User: The target is a HicB-like antitoxin domain-containing protein from Candidatus Taylorbacteria: MNDKILKKYRNLLPARVTVVTRKTKMGFIAEVKEFAYCFTQGRSFGELVEMLNDAIFTYLDIPEKYRGRLGIYLPEKAVSEFNRARTQEAFLELVKKPNISKSIFSRVSLVPA

The starting design is a 76-residue minibinder: MKYSIKTKEGVNIEDLISFFKKQKTVEVLSQESDKEVRIETPLNMSDLGFLLMEFMMEFGIGGTFAKRFEVEEINN

Folding the sequences together gives this model.
Amino acid sequence: MNDKILKKYRNLLPARVTVVTRKTKMGFIAEVKEFAYCFTQGRSFGELVEMLNDAIFTYLDIPEKYRGRLGIYLPEKAVSEFNRARTQEAFLELVKKPNISKSIFSRVSLVPA
Amino acid sequence: MKYSIKTKEGVNIEDLISFFKKQKTVEVLSQESDKEVRIETPLNMSDLGFLLMEFMMEFGIGGTFAKRFEVEEINN
């Protein structure tokens, strides 16, 4: 693998993005505020996270072969509470009261440093 | 505010126009082609984006916004 190319893509990726999420009867719709017209959907938390990450990497034109080594965007507050609460439960609490909520998603490495 | 909405793979423009006509907040101005419609609405881009995502969910259209639409605000 060419480490220079991987560093190039890693430098394009923001460490954090702001995500506005709306609950619907059929699931969730999410907007990434930092990117123009960057919306996605999911029927569950897991699908939403997967689709959100796909939307971000696609927006930045990052080839699929590098995505596995560039980390994953997860809700920052839910990640920080990982050892005390399940990630899905923390996310649902973040969006529970308002139909529309705003949260920070942080990019977390999937591979040991 | 006026927008040009271009449709991409998997979006039926007639379904989209019909959806817009049911929305009290959207006026369909013209259909420019089989893949472009112009509308007028008080909605800002974020709210319009959410409305279009609601259309996608209602019609069973998967994927992200960028896969299905290109939207541009018309300045005139």

Where do they meet?

Advisor: The binder's second helix lies across the target's strands, with F50, M53 and M57 gathered around target I29. The following binder loop makes backbone hydrogen bonds to target Q41 and F39. All structures and binding effects discussed here are computed predictions, not measurements. Each candidate is compared with the baseline, the best design up to that point.

User: What does M53→F do?

Advisor: The modelled interface deteriorates sharply. Binder M53 rests against target I29, F39, T40 and Q41, but with phenylalanine there is no reliable placement of the binder. A flexible methionine probably fits this central spot in a way that a rigid ring cannot.

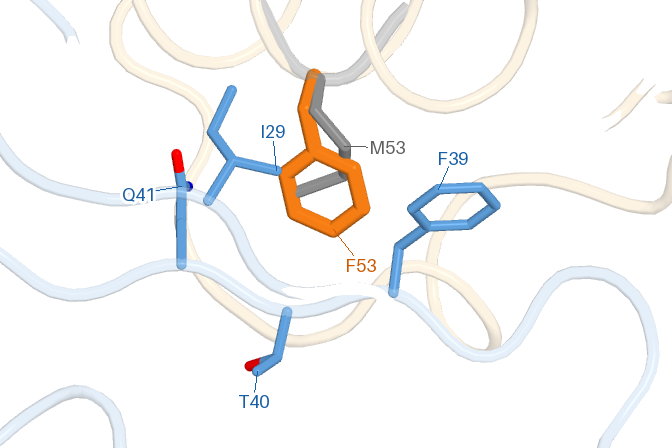
Binder M53→F beside target I29, F39, T40 and Q41, with the old side chain gray, the new one orange and target residues blue. The close-ups each come from a single predicted structure, whose polar contacts are dashed; some don't hold up in repeat predictions, and the text doesn't count them.

User: And E54→V with E72→K?

Advisor: The modelled interface improves, and this pair becomes the baseline. Binder E54 only grazes target R22 and I29, valine grazes just I29, and strand position 72 has no consistent contact either way. Nearby, binder M45 gains target A36, S46 hydrogen-bonds to target K33, and F50 trades target V20, E31 and F39 for T24. The helix may settle differently, but neither mutation can be credited alone.

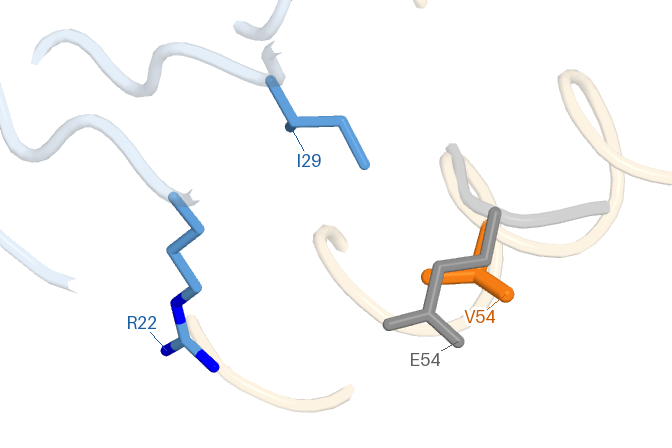
Binder E54→V near target R22 and I29.

User: How does F65→L fare in the loop?

Advisor: It makes the modelled interface deteriorate. Leucine keeps phenylalanine's packing on target Y37 and F39 and its backbone bond to F39. Elsewhere, binder M45, S46 and T64 lose target A36, K33 and T40, respectively. In this setting, the ring may help position its neighbours.

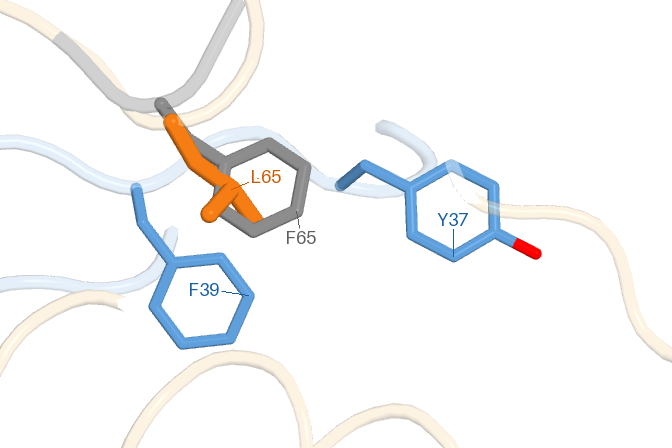
Binder F65→L with target Y37 and F39.

User: What about G63→A and F65→D?

Advisor: The modelled interface deteriorates severely, leaving no dependable pose. In the baseline, binder G63 bonds through its backbone to target Q41, while F65 lies on target Y37 and F39. Alanine may restrict the loop's shape, and aspartate would bring charge to an aromatic surface; either could be responsible.

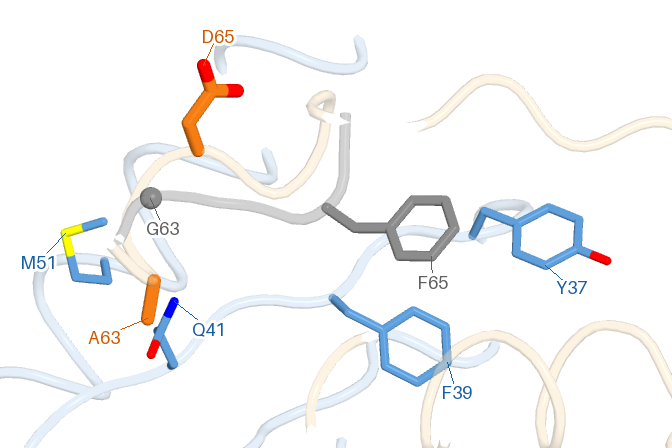
Binder F65→D and G63→A, laid onto the earlier pose, with target Y37, F39, Q41 and M51.

User: Suppose F50→W, G63→E and F65→H come together?

Advisor: A large deterioration of the modelled interface follows, and the binder's position is uncertain. Tryptophan adds bulk where binder F50 meets target R22, T24 and I29. The other mutations alter both loop residues that bond to target Q41 and F39, so the cause cannot be separated.

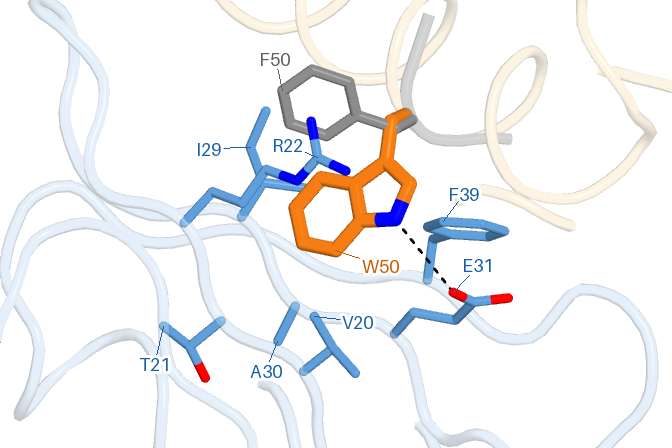
Binder F50→W with target residues including R22, I29, E31 and F39.

User: What happens with M45→A?

Advisor: The modelled interface improves, so A45 enters the baseline. On the binder's helix, methionine touches target A36 and Y37, whereas alanine keeps only Y37. Binder F50 also loses target T24. These losses do not explain the gain, though they suggest that a long side chain is unnecessary here.

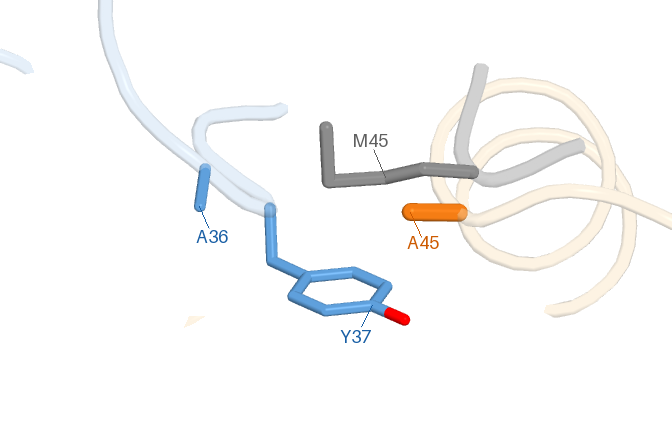
Binder M45→A next to target A36 and Y37.

User: How about T64→A, F65→L and A66→F?

Advisor: Together they improve the modelled interface and form the new baseline. Binder position 64 largely withdraws from target T40 and A55. L65 gives up target Y37 but retains packing and backbone bonding with F39. Where A66 has no regular contact, F66 reaches target C38 and the helix residues A55, T58 and Y59. That added nonpolar contact plausibly outweighs the losses, especially as F65→L alone is unfavorable, but F66's contribution is not isolated.

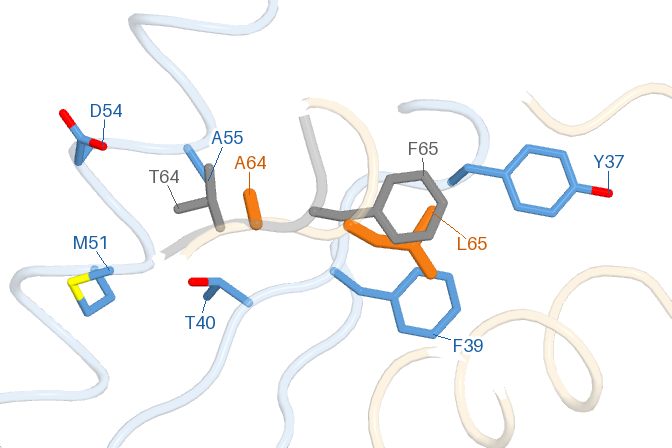
Binder T64→A and F65→L with target residues including Y37, F39, T40 and A55.

User: Does A45→R change anything?

Advisor: The modelled interface holds about steady, and the baseline keeps alanine. Both binder residues pack against target Y37. A long, charged side chain is evidently tolerated, perhaps because its tip can stay in water.

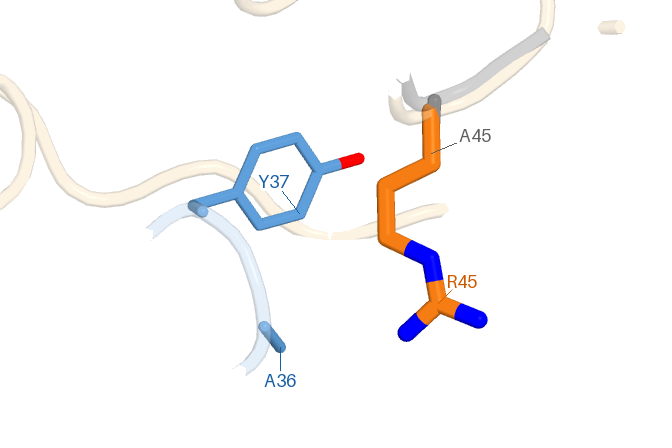
Binder A45→R beside target A36 and Y37.

User: What comes of S46→G with F66→S?

Advisor: The modelled interface deteriorates. Glycine removes the binder hydroxyl that bonds to target E31 and K33. At 66, serine only brushes target Y37 and T58, leaving the ring's packing unreplaced. Binder A64 gains target A55, apparently too little to make up for these losses.

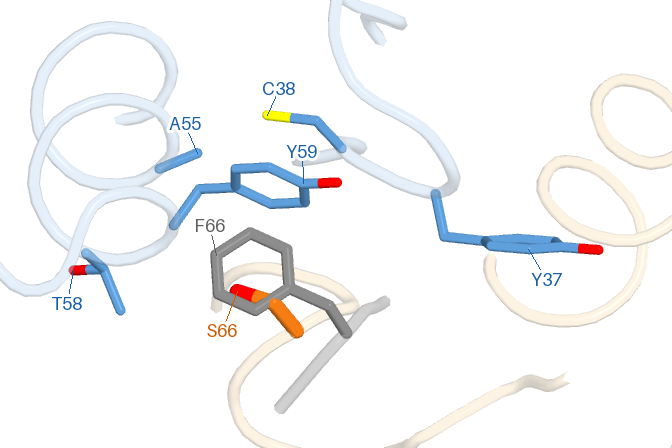
Binder F66→S with target Y37, C38, A55, T58 and Y59.

User: And A45→I with G63→L?

Advisor: Here the modelled interface deteriorates badly. Binder I45 still meets target Y37, but L63 loses glycine's backbone bond to target Q41 and scarcely reaches it. A new backbone bond from binder V71 to target Y37 does not rescue the design. The loop may need glycine's conformational freedom, although isoleucine could also contribute.

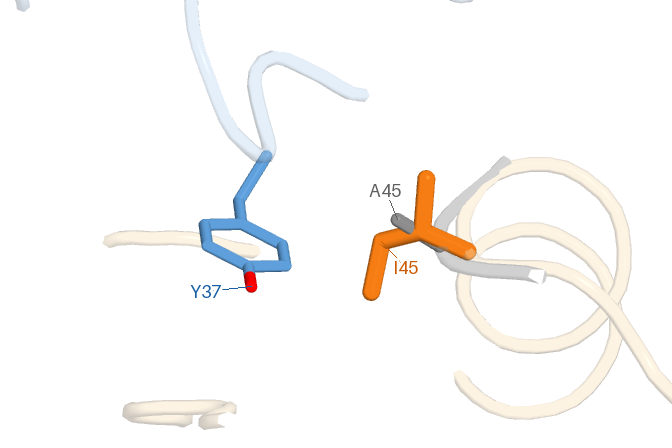
Binder A45→I against target Y37.

User: What is the effect of V54→E and F66→I?

Advisor: They cause the modelled interface to deteriorate. Binder E54 forms a salt bridge with target R22, but binder D47 loses its own, so one bridge merely replaces another. I66 packs on target Y37, T58 and Y59 while missing the ring's C38 and A55 contacts. Binder S46 also loses its bond to target K33.

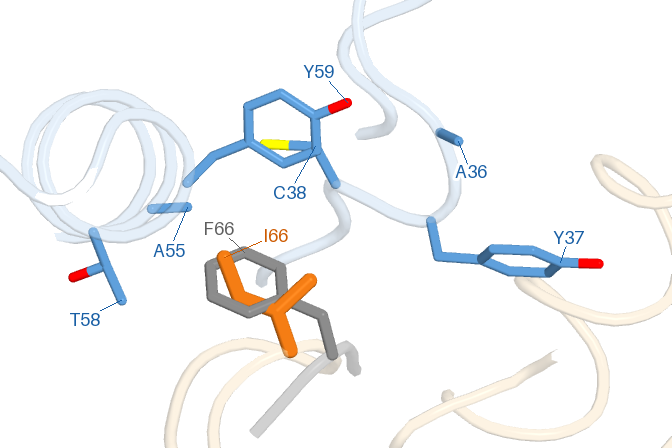
Binder F66→I with target residues including C38, A55, T58 and Y59.

User: How do A45→I, A64→I and F66→M perform?

Advisor: The modelled interface deteriorates markedly. Binder I45 keeps target Y37, and I64 packs on target T40, A55 and T58, more than alanine does. However, M66 retains only target Y59, and S46 loses target K33. Bulk at 64 seems a poor substitute for the ring at 66.

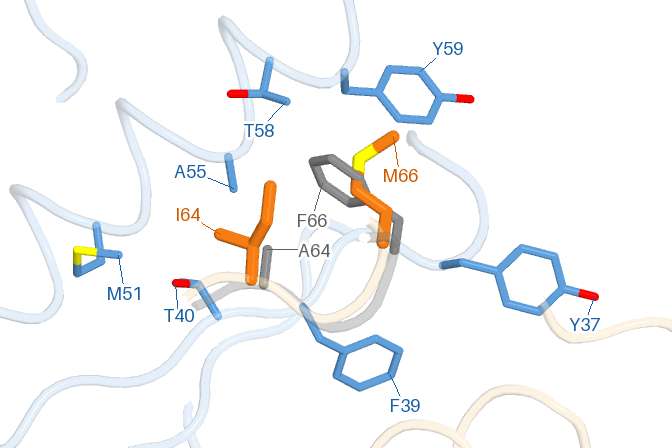
Binder F66→M and A64→I with target residues including T40, A55, T58 and Y59.

User: What about M57→F plus F66→L?

Advisor: With this pair, the modelled interface deteriorates. Binder F57 keeps methionine's contacts with target M26, G27 and I29 and adds F28 and Q41. L66 meets target Y37 and Y59 but loses C38, A55 and T58. The loop's losses may outweigh the helix's gains, or the ring at 57 may itself fit poorly.

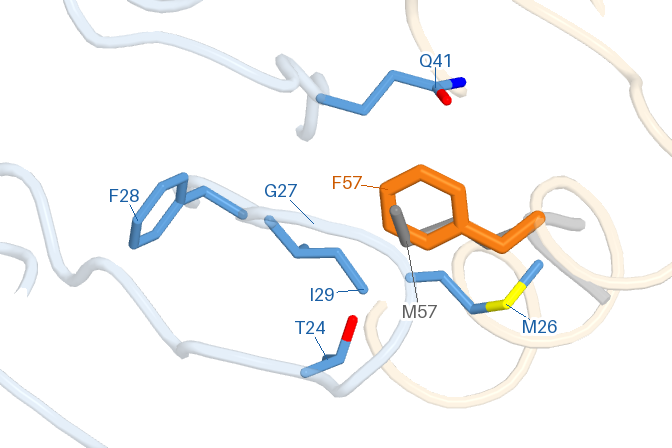
Binder M57→F with target T24, M26, G27, F28, I29 and Q41.

User: And M57→N, G62→H and F66→V?

Advisor: Deterioration of the modelled interface is steep. Short, polar N57 gives up methionine's packing on target M26, G27 and I29, and V66 only skims target Y37, T58 and Y59. Binder H62, like glycine, hardly touches target Q41. Weakening two nonpolar patches at once is a likely cause.

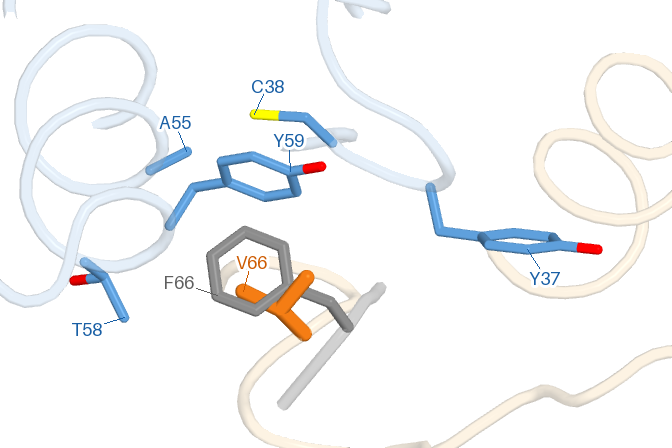
Binder F66→V with target Y37, C38, A55, T58 and Y59.

User: What do T7→V and A45→M give?

Advisor: The modelled interface deteriorates, though the contacts do not show why. Position 7, in the binder's first strand, stays off the target, and M45 touches target Y37 as alanine does. The result agrees with the earlier preference for alanine over methionine, but valine could affect the binder's fold.

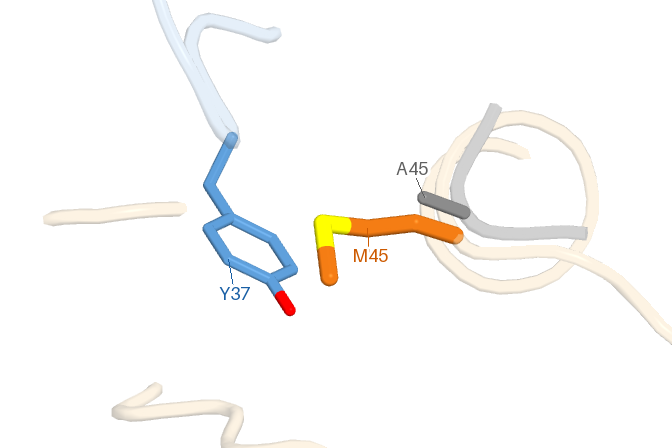
Binder A45→M beside target Y37.

User: How does A45→L with F66→H turn out?

Advisor: This candidate's modelled interface deteriorates. Binder L45 keeps target Y37. H66 packs on target A55, T58 and Y59 and hydrogen-bonds to T58 and the A55 backbone, but loses C38, while binder S46 loses target K33. The new bonds may not repay the cost of taking a polar ring out of water.

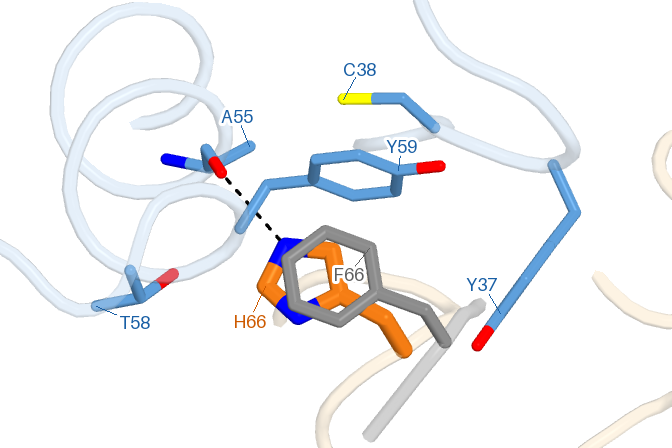
Binder F66→H with target Y37, C38, A55, T58 and Y59.

User: What happens with F50→D and F66→T?

Advisor: The modelled interface deteriorates. Binder D50 exchanges packing on target R22 and I29 for a salt bridge to R22, while binder D47 loses that same partner. T66 makes only glancing contact with target Y37, T58 and Y59. Two rings are thus removed with no net gain in charge pairing.

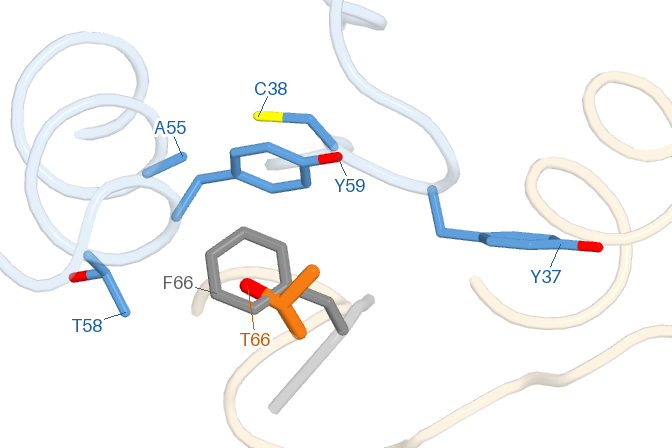
Binder F66→T with target Y37, C38, A55, T58 and Y59.

User: And A45→L, F50→M and A64→P?

Advisor: These make the modelled interface deteriorate heavily. Binder L45 keeps target Y37, M50 keeps target R22 and I29 and adds F39, and P64 has alanine's faint contacts. Binder D47 loses its bridge to target R22. Such modest shifts hardly explain the drop, though proline may strain the loop.

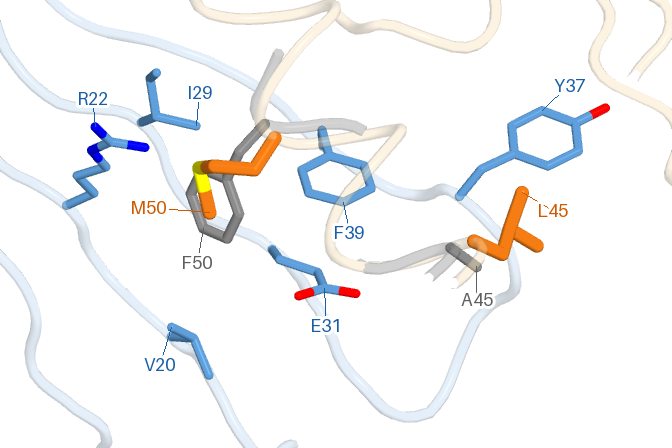
Binder F50→M and A45→L with target residues including R22, I29, Y37 and F39.

User: What about A45→L, F50→L and M57→F?

Advisor: The modelled interface deteriorates drastically, with no trustworthy binding arrangement. All three sit on the binder's helix, where the baseline residues touch target Y37, the R22 and I29 pair, and the M26, G27 and I29 patch, respectively. Reshaping them together may spoil the helix's fit, but no single mutation can be blamed.

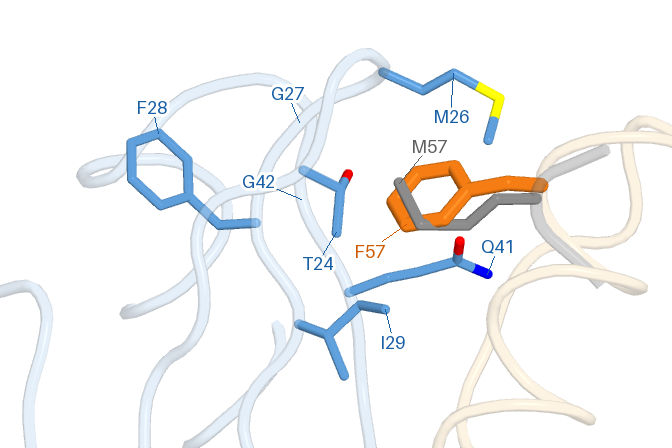
Binder M57→F with target residues including M26, G27, I29 and Q41.

User: Which design is best overall, and what does this target want?

Advisor: The best carries M45→A, E54→V, T64→A, F65→L, A66→F and E72→K, and its confidently modelled interface improves greatly on the start: MKYSIKTKEGVNIEDLISFFKKQKTVEVLSQESDKEVRIETPLNASDLGFLLMVFMMEFGIGGALFKRFEVKEINN

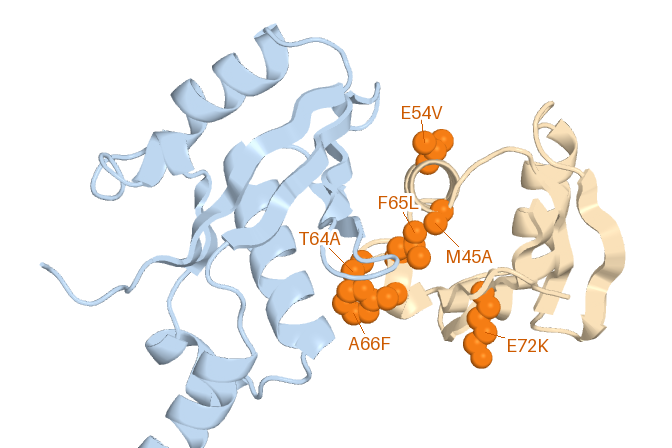
The final complex, with the target pale blue, the binder pale orange and side chains that differ from the start as orange spheres.

The predictions favor a nonpolar helix face around target I29, made of binder F50, M53 and M57, with flexible methionine at 53 most directly supported. Beside it, S46 supplies a hydroxyl for target E31 and K33, and D47 an acid for target R22. Alanine suffices at 45, where it joins V71 on target Y37.

In the loop, they favor backbone bonds from I61 and G63 to target Q41 and from L65 to target F39, with a small residue at 64. Position 66 prefers a phenylalanine spanning target C38, A55, T58 and Y59. Every candidate replacing F66 or G63 fares worse in the models, although each also carries other mutations.

The predictions argue against a ring at 53, a side chain at 63, extra acids competing for target R22, and small or polar replacements for the main nonpolar contacts.